Nanobody mutations on a helical face of a lactose/cellobiose IIA subunit

The surface covered by the nanobody was mostly one face of a helix, with a hydrophobic patch and an asparagine near the middle and glutamates toward both ends. It belonged to the lactose/cellobiose-specific IIA subunit of a phosphotransferase system (PTS) from Bacilli. Every structure here was modelled, and every verdict on binding was a prediction drawn from those models, not a measurement.

Target sequence: MEERIFEIIIHGGNARGMAYEALEKARAGEYEEVERLLAECKSEMTLAHNTQTKLVQDEIRGDEIKISLLLIHAQDQLMTAMAEQTLILQMIDMQKEINLLKK

Starting nanobody: QVQLVESGGGLVQAGGSLRLSCAASGFTVSDYPMAWYRQAPGKQRELVAAIFTDGSTYYADFVKGRFTISRGNAKNTVYLQMNSLSVEDTAVYYCATTDKNDKFGYFKYWGQGTQVTVSS

This is the structural model for those sequences.
Amino acid sequence: MEERIFEIIIHGGNARGMAYEALEKARAGEYEEVERLLAECKSEMTLAHNTQTKLVQDEIRGDEIKISLLLIHAQDQLMTAMAEQTLILQMIDMQKEINLLKK
Amino acid sequence: QVQLVESGGGLVQAGGSLRLSCAASGFTVSDYPMAWYRQAPGKQRELVAAIFTDGSTYYADFVKGRFTISRGNAKNTVYLQMNSLSVEDTAVYYCATTDKNDKFGYFKYWGQGTQVTVSS
């Protein structure tokens, strides 16, 4: 159980950090670095999400899942990271348009 | 300046052991989460193990009890003891840490890496 909680927290935190760094690179016009960071972000998000999905599937199948404050924290961090990633992708698209208009 | 320098890699026979070291400077290793990642040729970097400020640890499923992460606070160093190595463990191993306020992630600062090669 603790291993799954730490997987969600670590990979979710990495994904969120990479998304924000990608936006920073987009503001600077460093689009190759944007693509690298977004690919890494997607990989990290997938690992975190797969772990969370497995816990839910185990509970649906009847496995007892112990609820702890650390698990709740892992889940809320993952949900906010996923929402932030989605919004950041839109902001990067908008930033690319802004950069073109400033030329 | 945060610096991480890995050492202890090399060539080892399958079933053998290696101990990797990560010497840190510019910060105290006990105050930050520390992690080992690895990257095999043609693959993405993957998390191997982590140790958090309270001493709790994380290991990826592929470790299967073979590796142990630890701190040597007197030497400001993090270790990865690797036992029962197989060819699939061949990779460049990286030590990583976070910004000061990030207790769990994002692992942003990385060393140069040390090559581990396991021969059959």

Numbering ran sequentially along each chain, without an antibody scheme. The nanobody's CDR2 loop lay over target Phe6 and Ile10, while CDR3 reached along the helix to Asn14 and Glu21. Each round mutated the best nanobody so far, called the reference.

1. The first round put tyrosine in place of Ala50, glycine in place of Ser56 and glycine in place of Tyr106. Ala50 had grazed target Ile10, and Ser56 had rested on Phe6. Tyr106 had covered target Asn14, Gly17 and Met18 and hydrogen-bonded to Glu21. Predicted binding was sharply reduced, and no reliable pose emerged. Losing that broad ring was one plausible cause.

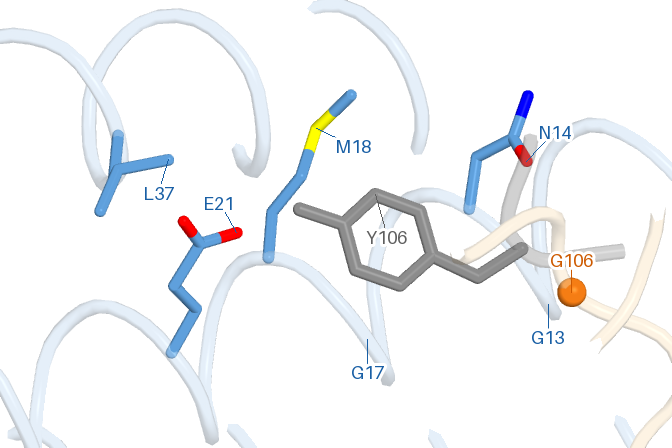
Glycine in place of Tyr106, with the old residue gray, the new one orange and target residues, including Asn14, Met18 and Glu21, blue. Here and below, any dashes link polar atoms that lie close in one sampled model; the text goes by what most predictions agree on, which may be fewer bonds.

2. Next came leucine in place of Phe52, arginine in place of Tyr58 and asparagine in place of Phe104. These rings had together covered target Phe6, Ile9 and Ile10, with Tyr58 also touching Glu3 and hydrogen-bonding to Glu7. The variant came out far behind in the prediction and could not be placed confidently. The hydrophobic patch had probably lost too much cover.

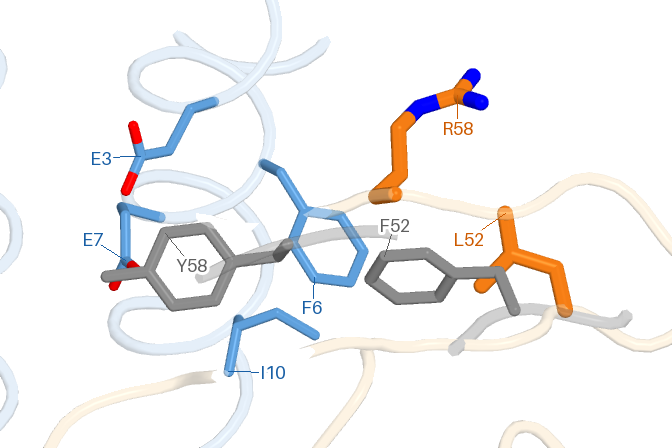
Arginine in place of Tyr58 and leucine in place of Phe52, beside target Glu3, Phe6, Glu7 and Ile10.

3. This round tried isoleucine in place of Thr57, glutamate in place of Lys100 and aspartate in place of Asn101. Thr57 had brushed target Glu3 and Phe6; the others had made no lasting contact. Predicted binding was greatly reduced, with no dependable pose. The contacts did not explain this, though added negative charge may have suited the acidic surface poorly.

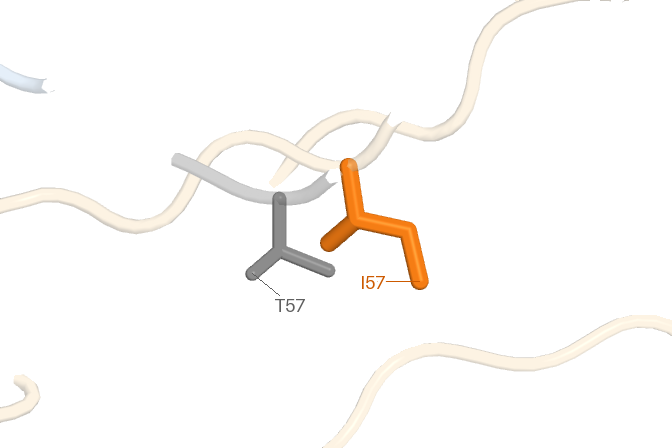
Isoleucine in place of Thr57, with no target residue near enough to draw.

4. Arginine in place of Tyr106 changed only the residue lying across target Asn14, Gly17 and Met18. The design fell well behind in the prediction, its position uncertain. Arginine could in principle pair with target Glu21, but it apparently could not replace a flat ring over the opening that Gly17, having no side chain, left on the helix.

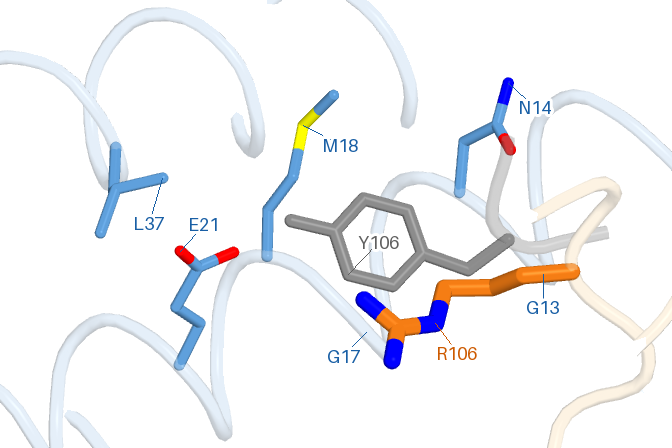
Arginine in place of Tyr106, near target Asn14, Gly17, Met18 and Glu21.

5. Tryptophan in place of Tyr106 offered the same target patch a larger ring. Predicted binding was much reduced, and the model settled on no convincing complex. Aromatic character alone seemed insufficient; tyrosine's size, or its hydroxyl, probably mattered too.

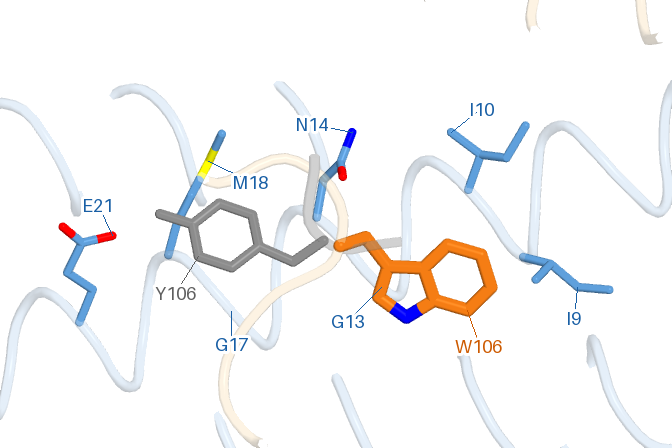
Tryptophan in place of Tyr106, near target Asn14, Gly17, Met18 and Glu21.

6. Proline in place of Tyr58 came with glutamine in place of Tyr59 and lysine in place of Tyr106. The tyrosines had hydrogen-bonded to target Glu7, Glu3 and Glu21 respectively, Tyr59 through its backbone. In the prediction, this variant came out far behind and lacked a trustworthy pose. It had likely given up ring packing at both ends of the site, and proline may have distorted the strand.

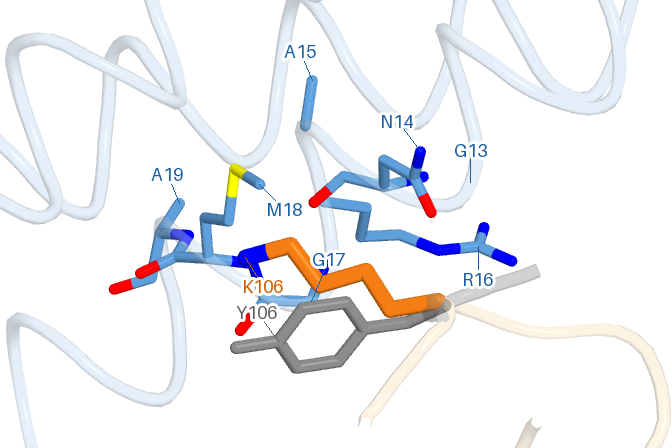
Lysine in place of Tyr106, overlaid on the reference pose near target Asn14, Gly17 and Met18.

7. The next mutations were tryptophan in place of Phe52, phenylalanine in place of Ser56 and isoleucine in place of Phe104. The first two positions had shared target Phe6, with Phe52 also on Ile10, while Phe104 had met Ile9. Predicted binding was heavily reduced, leaving no clear pose. Two enlarged side chains may have crowded target Phe6.

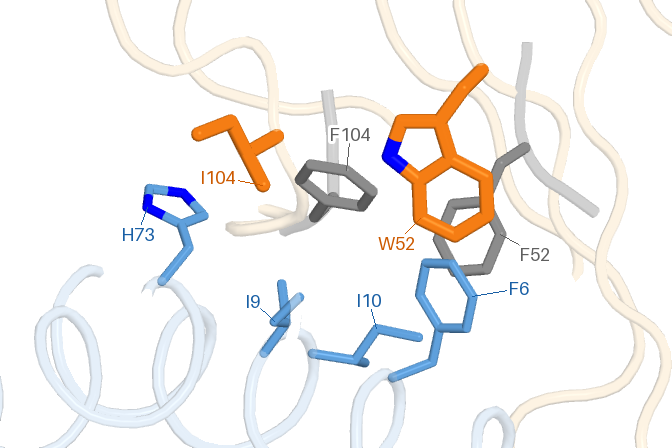
Tryptophan in place of Phe52 and isoleucine in place of Phe104, with target Phe6, Ile9, Ile10 and His73.

8. Tryptophan in place of Ala50, isoleucine in place of Phe52 and valine in place of Tyr58 altered three residues around target Ile10. The result trailed far behind in the prediction, without a reliable placement. Short branched chains probably could not match the rings' reach, and tryptophan may not have fitted.

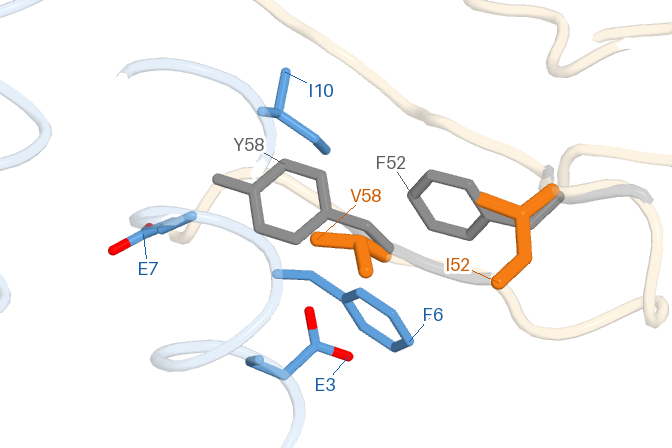
Valine in place of Tyr58 and isoleucine in place of Phe52, overlaid on the reference pose by target Glu3, Phe6, Glu7 and Ile10.

9. This round combined leucine in place of Phe52, phenylalanine in place of Tyr59 and tyrosine in place of Gly105. Phe52 had covered target Phe6 and Ile10, Tyr59's backbone had bonded to Glu3, and Gly105 had skimmed Gly13 and Asn14. Predicted binding was strongly reduced, and the pose was unresolved. Either the smaller residue at 52 or new bulk beside the helix could have been responsible.

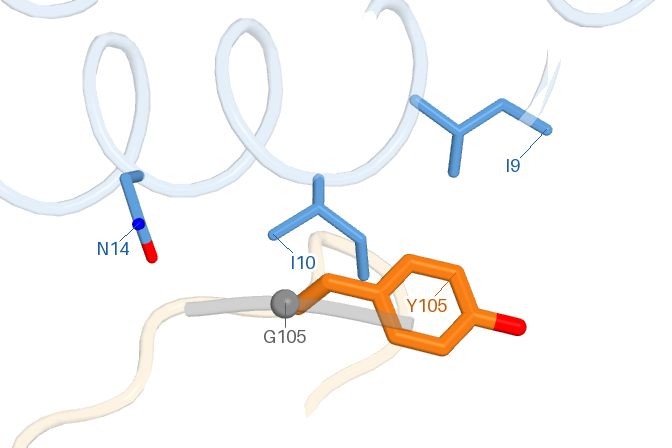
Tyrosine in place of Gly105, near target Ile9, Ile10 and Asn14.

10. Leucine in place of Pro33 came with alanine in place of Asp54 and proline in place of Gly105. Only Gly105 had consistently met the target, lightly, at Gly13 and Asn14. Predicted binding was improved, and all three mutations entered the reference. Pro105 sat against target Ile9 and made a backbone-to-backbone hydrogen bond with Asn14, Leu33 grazed Ile10, and Ala54 stayed clear. Binder Phe104 shifted from target Ile9 to Arg16 and Gln77, while binder Tyr58 lost its packing on Ile10. Proline may have held CDR3 in a favorable shape, though its effect was not isolated.

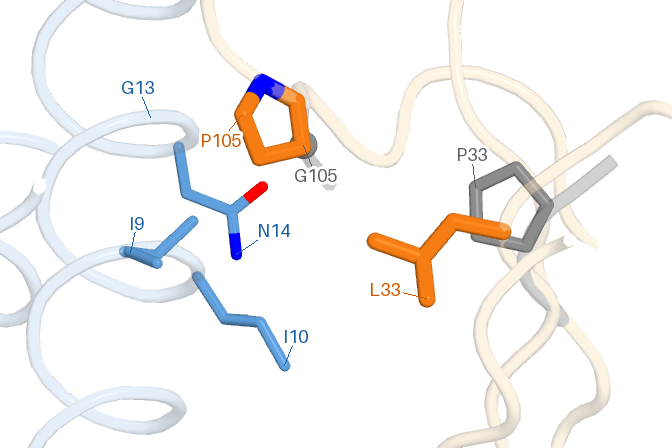
Proline in place of Gly105 and leucine in place of Pro33, with target Ile9, Ile10, Gly13 and Asn14.

11. CDR3 then received tryptophan in place of Pro105, tryptophan in place of Tyr106 and arginine in place of Lys108. The first two had spanned the target from Ile9 to Glu21, which Lys108 had just reached. The variant came out far behind in the prediction, with no secure pose. Tryptophan at 106, already costly alone in round 5, may have been enough.

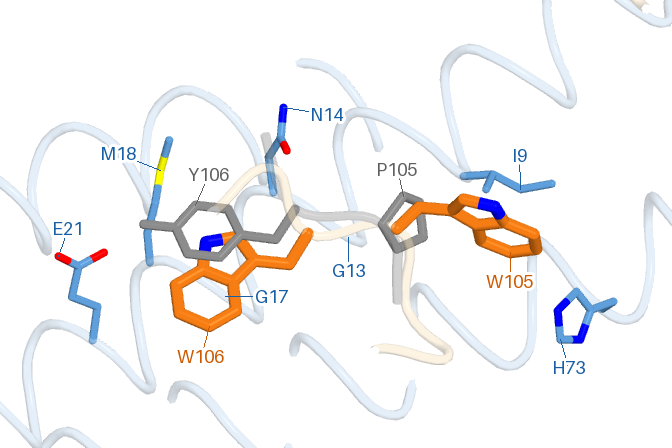
Tryptophan in place of both Pro105 and Tyr106, near target Ile9, Asn14, Met18 and Glu21.

12. Next were leucine in place of Thr57, lysine in place of Tyr59 and histidine in place of Phe107. Thr57 had brushed target Glu3 and Phe6, and Tyr59's backbone had bonded to Glu3. Phe107 had leaned on target Ile10, its backbone bonding to Asn14. This design came out ahead in the prediction and became the reference. Leu57 kept the light contacts, Lys59 merely grazed Glu3, and His107 retained only the backbone bond. The contacts did not explain the gain, though lysine's charge may have complemented the nearby target glutamates.

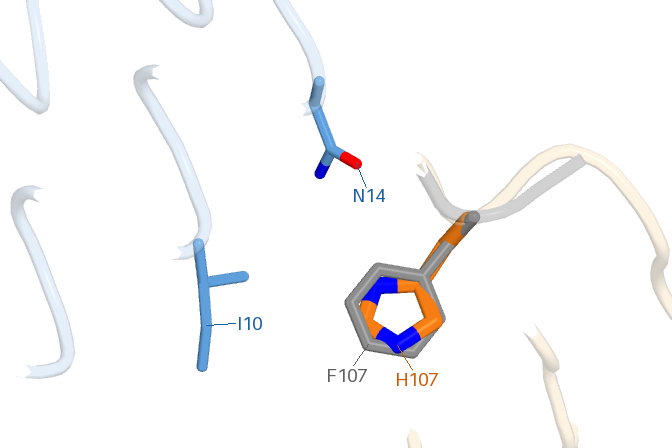
Histidine in place of Phe107, beside target Ile10 and Asn14.

13. Serine in place of Phe104 changed the residue resting against target Arg16 and Gln77. Predicted binding was greatly reduced, and no firm pose was found. A ring can lie along the carbon stems of such long polar side chains, and serine was presumably too small to do so.

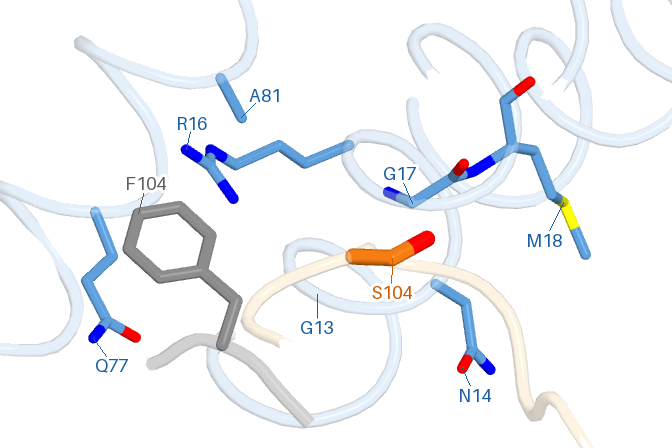
Serine in place of Phe104, overlaid on the reference pose near target Arg16, Gly17 and Gln77.

14. This round put tyrosine in place of Lys59, glycine in place of Pro105 and arginine in place of Tyr106. Lys59 had skimmed target Glu3, Pro105 had engaged Ile9 and Asn14, and Tyr106 had covered the Gly17 patch. The prediction left the variant far behind, with no dependable placement. Arginine likely hurt as in round 4, and glycine may have loosened the loop.

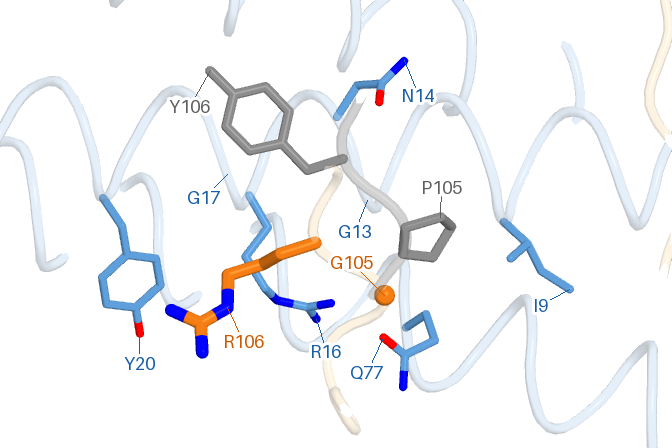
Arginine in place of Tyr106 and glycine in place of Pro105, near target Ile9, Asn14, Arg16 and Gly17.

15. Threonine in place of Leu57, glycine in place of Pro105 and phenylalanine in place of His107 brought back three starting residues. Leu57 had brushed target Glu3 and Phe6; the other two had made backbone bonds to Asn14, with Pro105 also against Ile9. Predicted binding was sharply reduced. Thr57 grazed target Phe6 and Phe107 kept its bond, but Gly105 only skimmed Gly13 and Asn14. Binder Tyr106 gained packing on target Glu21, yet Phe104 left Arg16 and Gln77, and binder Asp102 lost a salt bridge to Arg16. Together with round 10, this suggested that proline helped position its neighbors.

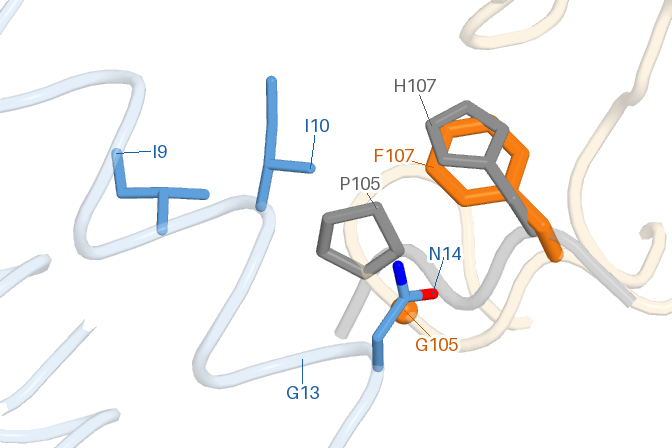
Glycine in place of Pro105 and phenylalanine in place of His107, with target Ile9, Ile10, Gly13 and Asn14.

16. Tyrosine in place of Phe52 came with glutamine in place of Phe104 and serine in place of Pro105. On the target, Phe52 had met Phe6 and Ile10, Phe104 had met Arg16 and Gln77, and Pro105 had met Ile9 and Asn14. The design came out well behind in the prediction, its pose in doubt. Making three nonpolar contacts more polar probably weakened the packing.

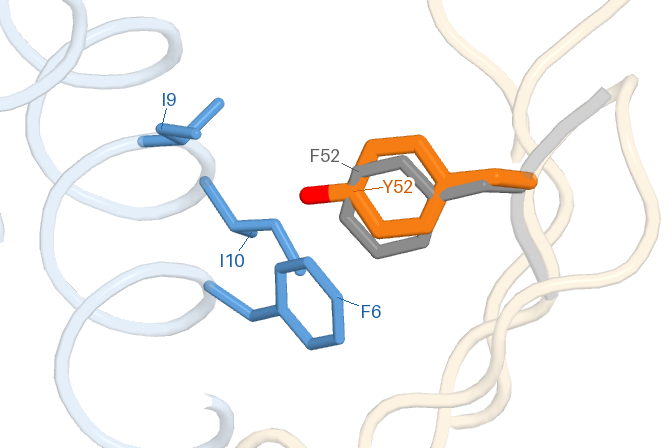
Tyrosine in place of Phe52, overlaid on the reference pose by target Phe6, Ile9 and Ile10.

17. Asparagine in place of Tyr32 altered a CDR1 residue with no lasting target contact. Predicted binding was improved, and the mutation was kept. Asn32 made no lasting contact either, but binder Phe52, Tyr58 and Phe104 gained packing on target Ile9, Ile10 and Tyr20 respectively. Binder Asp102 lost its salt bridge, Phe104 left target Gln77, and Pro105 no longer pressed on Ile9. The benefit was probably indirect, through a resettling of the loops.

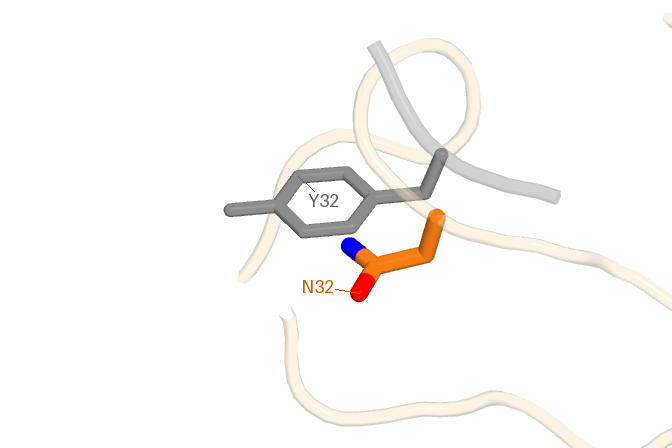
Asparagine in place of Tyr32, with no target residue near enough to draw.

The design from round 17 was the best overall, far ahead of the start in the prediction. It carried Asn32, Leu33, Ala54, Leu57, Lys59, Pro105 and His107.

Final nanobody: QVQLVESGGGLVQAGGSLRLSCAASGFTVSDNLMAWYRQAPGKQRELVAAIFTAGSLYKADFVKGRFTISRGNAKNTVYLQMNSLSVEDTAVYYCATTDKNDKFPYHKYWGQGTQVTVSS

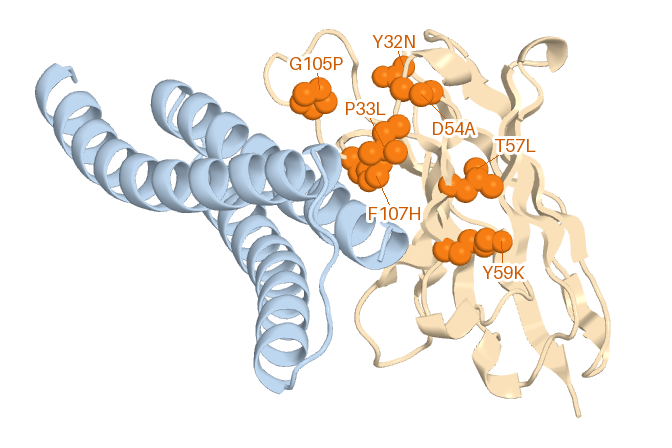
The final complex, with the target pale blue, the nanobody pale orange and the side chains changed from the start as orange spheres.

For this target, the predictions favored aromatic rings along the helix: binder Phe52 on target Phe6, Ile9 and Ile10; Tyr58 beside it, hydrogen-bonded to target Glu7; Phe104 on target Arg16 and Tyr20; and Tyr106 across target Asn14, Gly17, Met18 and Glu21. Single mutations supported the rings at 104 and 106, whereas the evidence at 52 and 58 came from combinations. Target Asn14 took hydrogen bonds from binder Tyr37 and the backbone at 107. In the framework, Leu47 covered target Ile10 and His11, and Asp61 paired with target Arg4.

The predictions also favored designs with a stiff proline at 105 and a small polar asparagine at 32. They went against shrinking Phe104 or exchanging Tyr106 for a charged or larger side chain. Less certainly, they went against bulky rings at 50, 56 and 105 and extra negative charge in CDR3.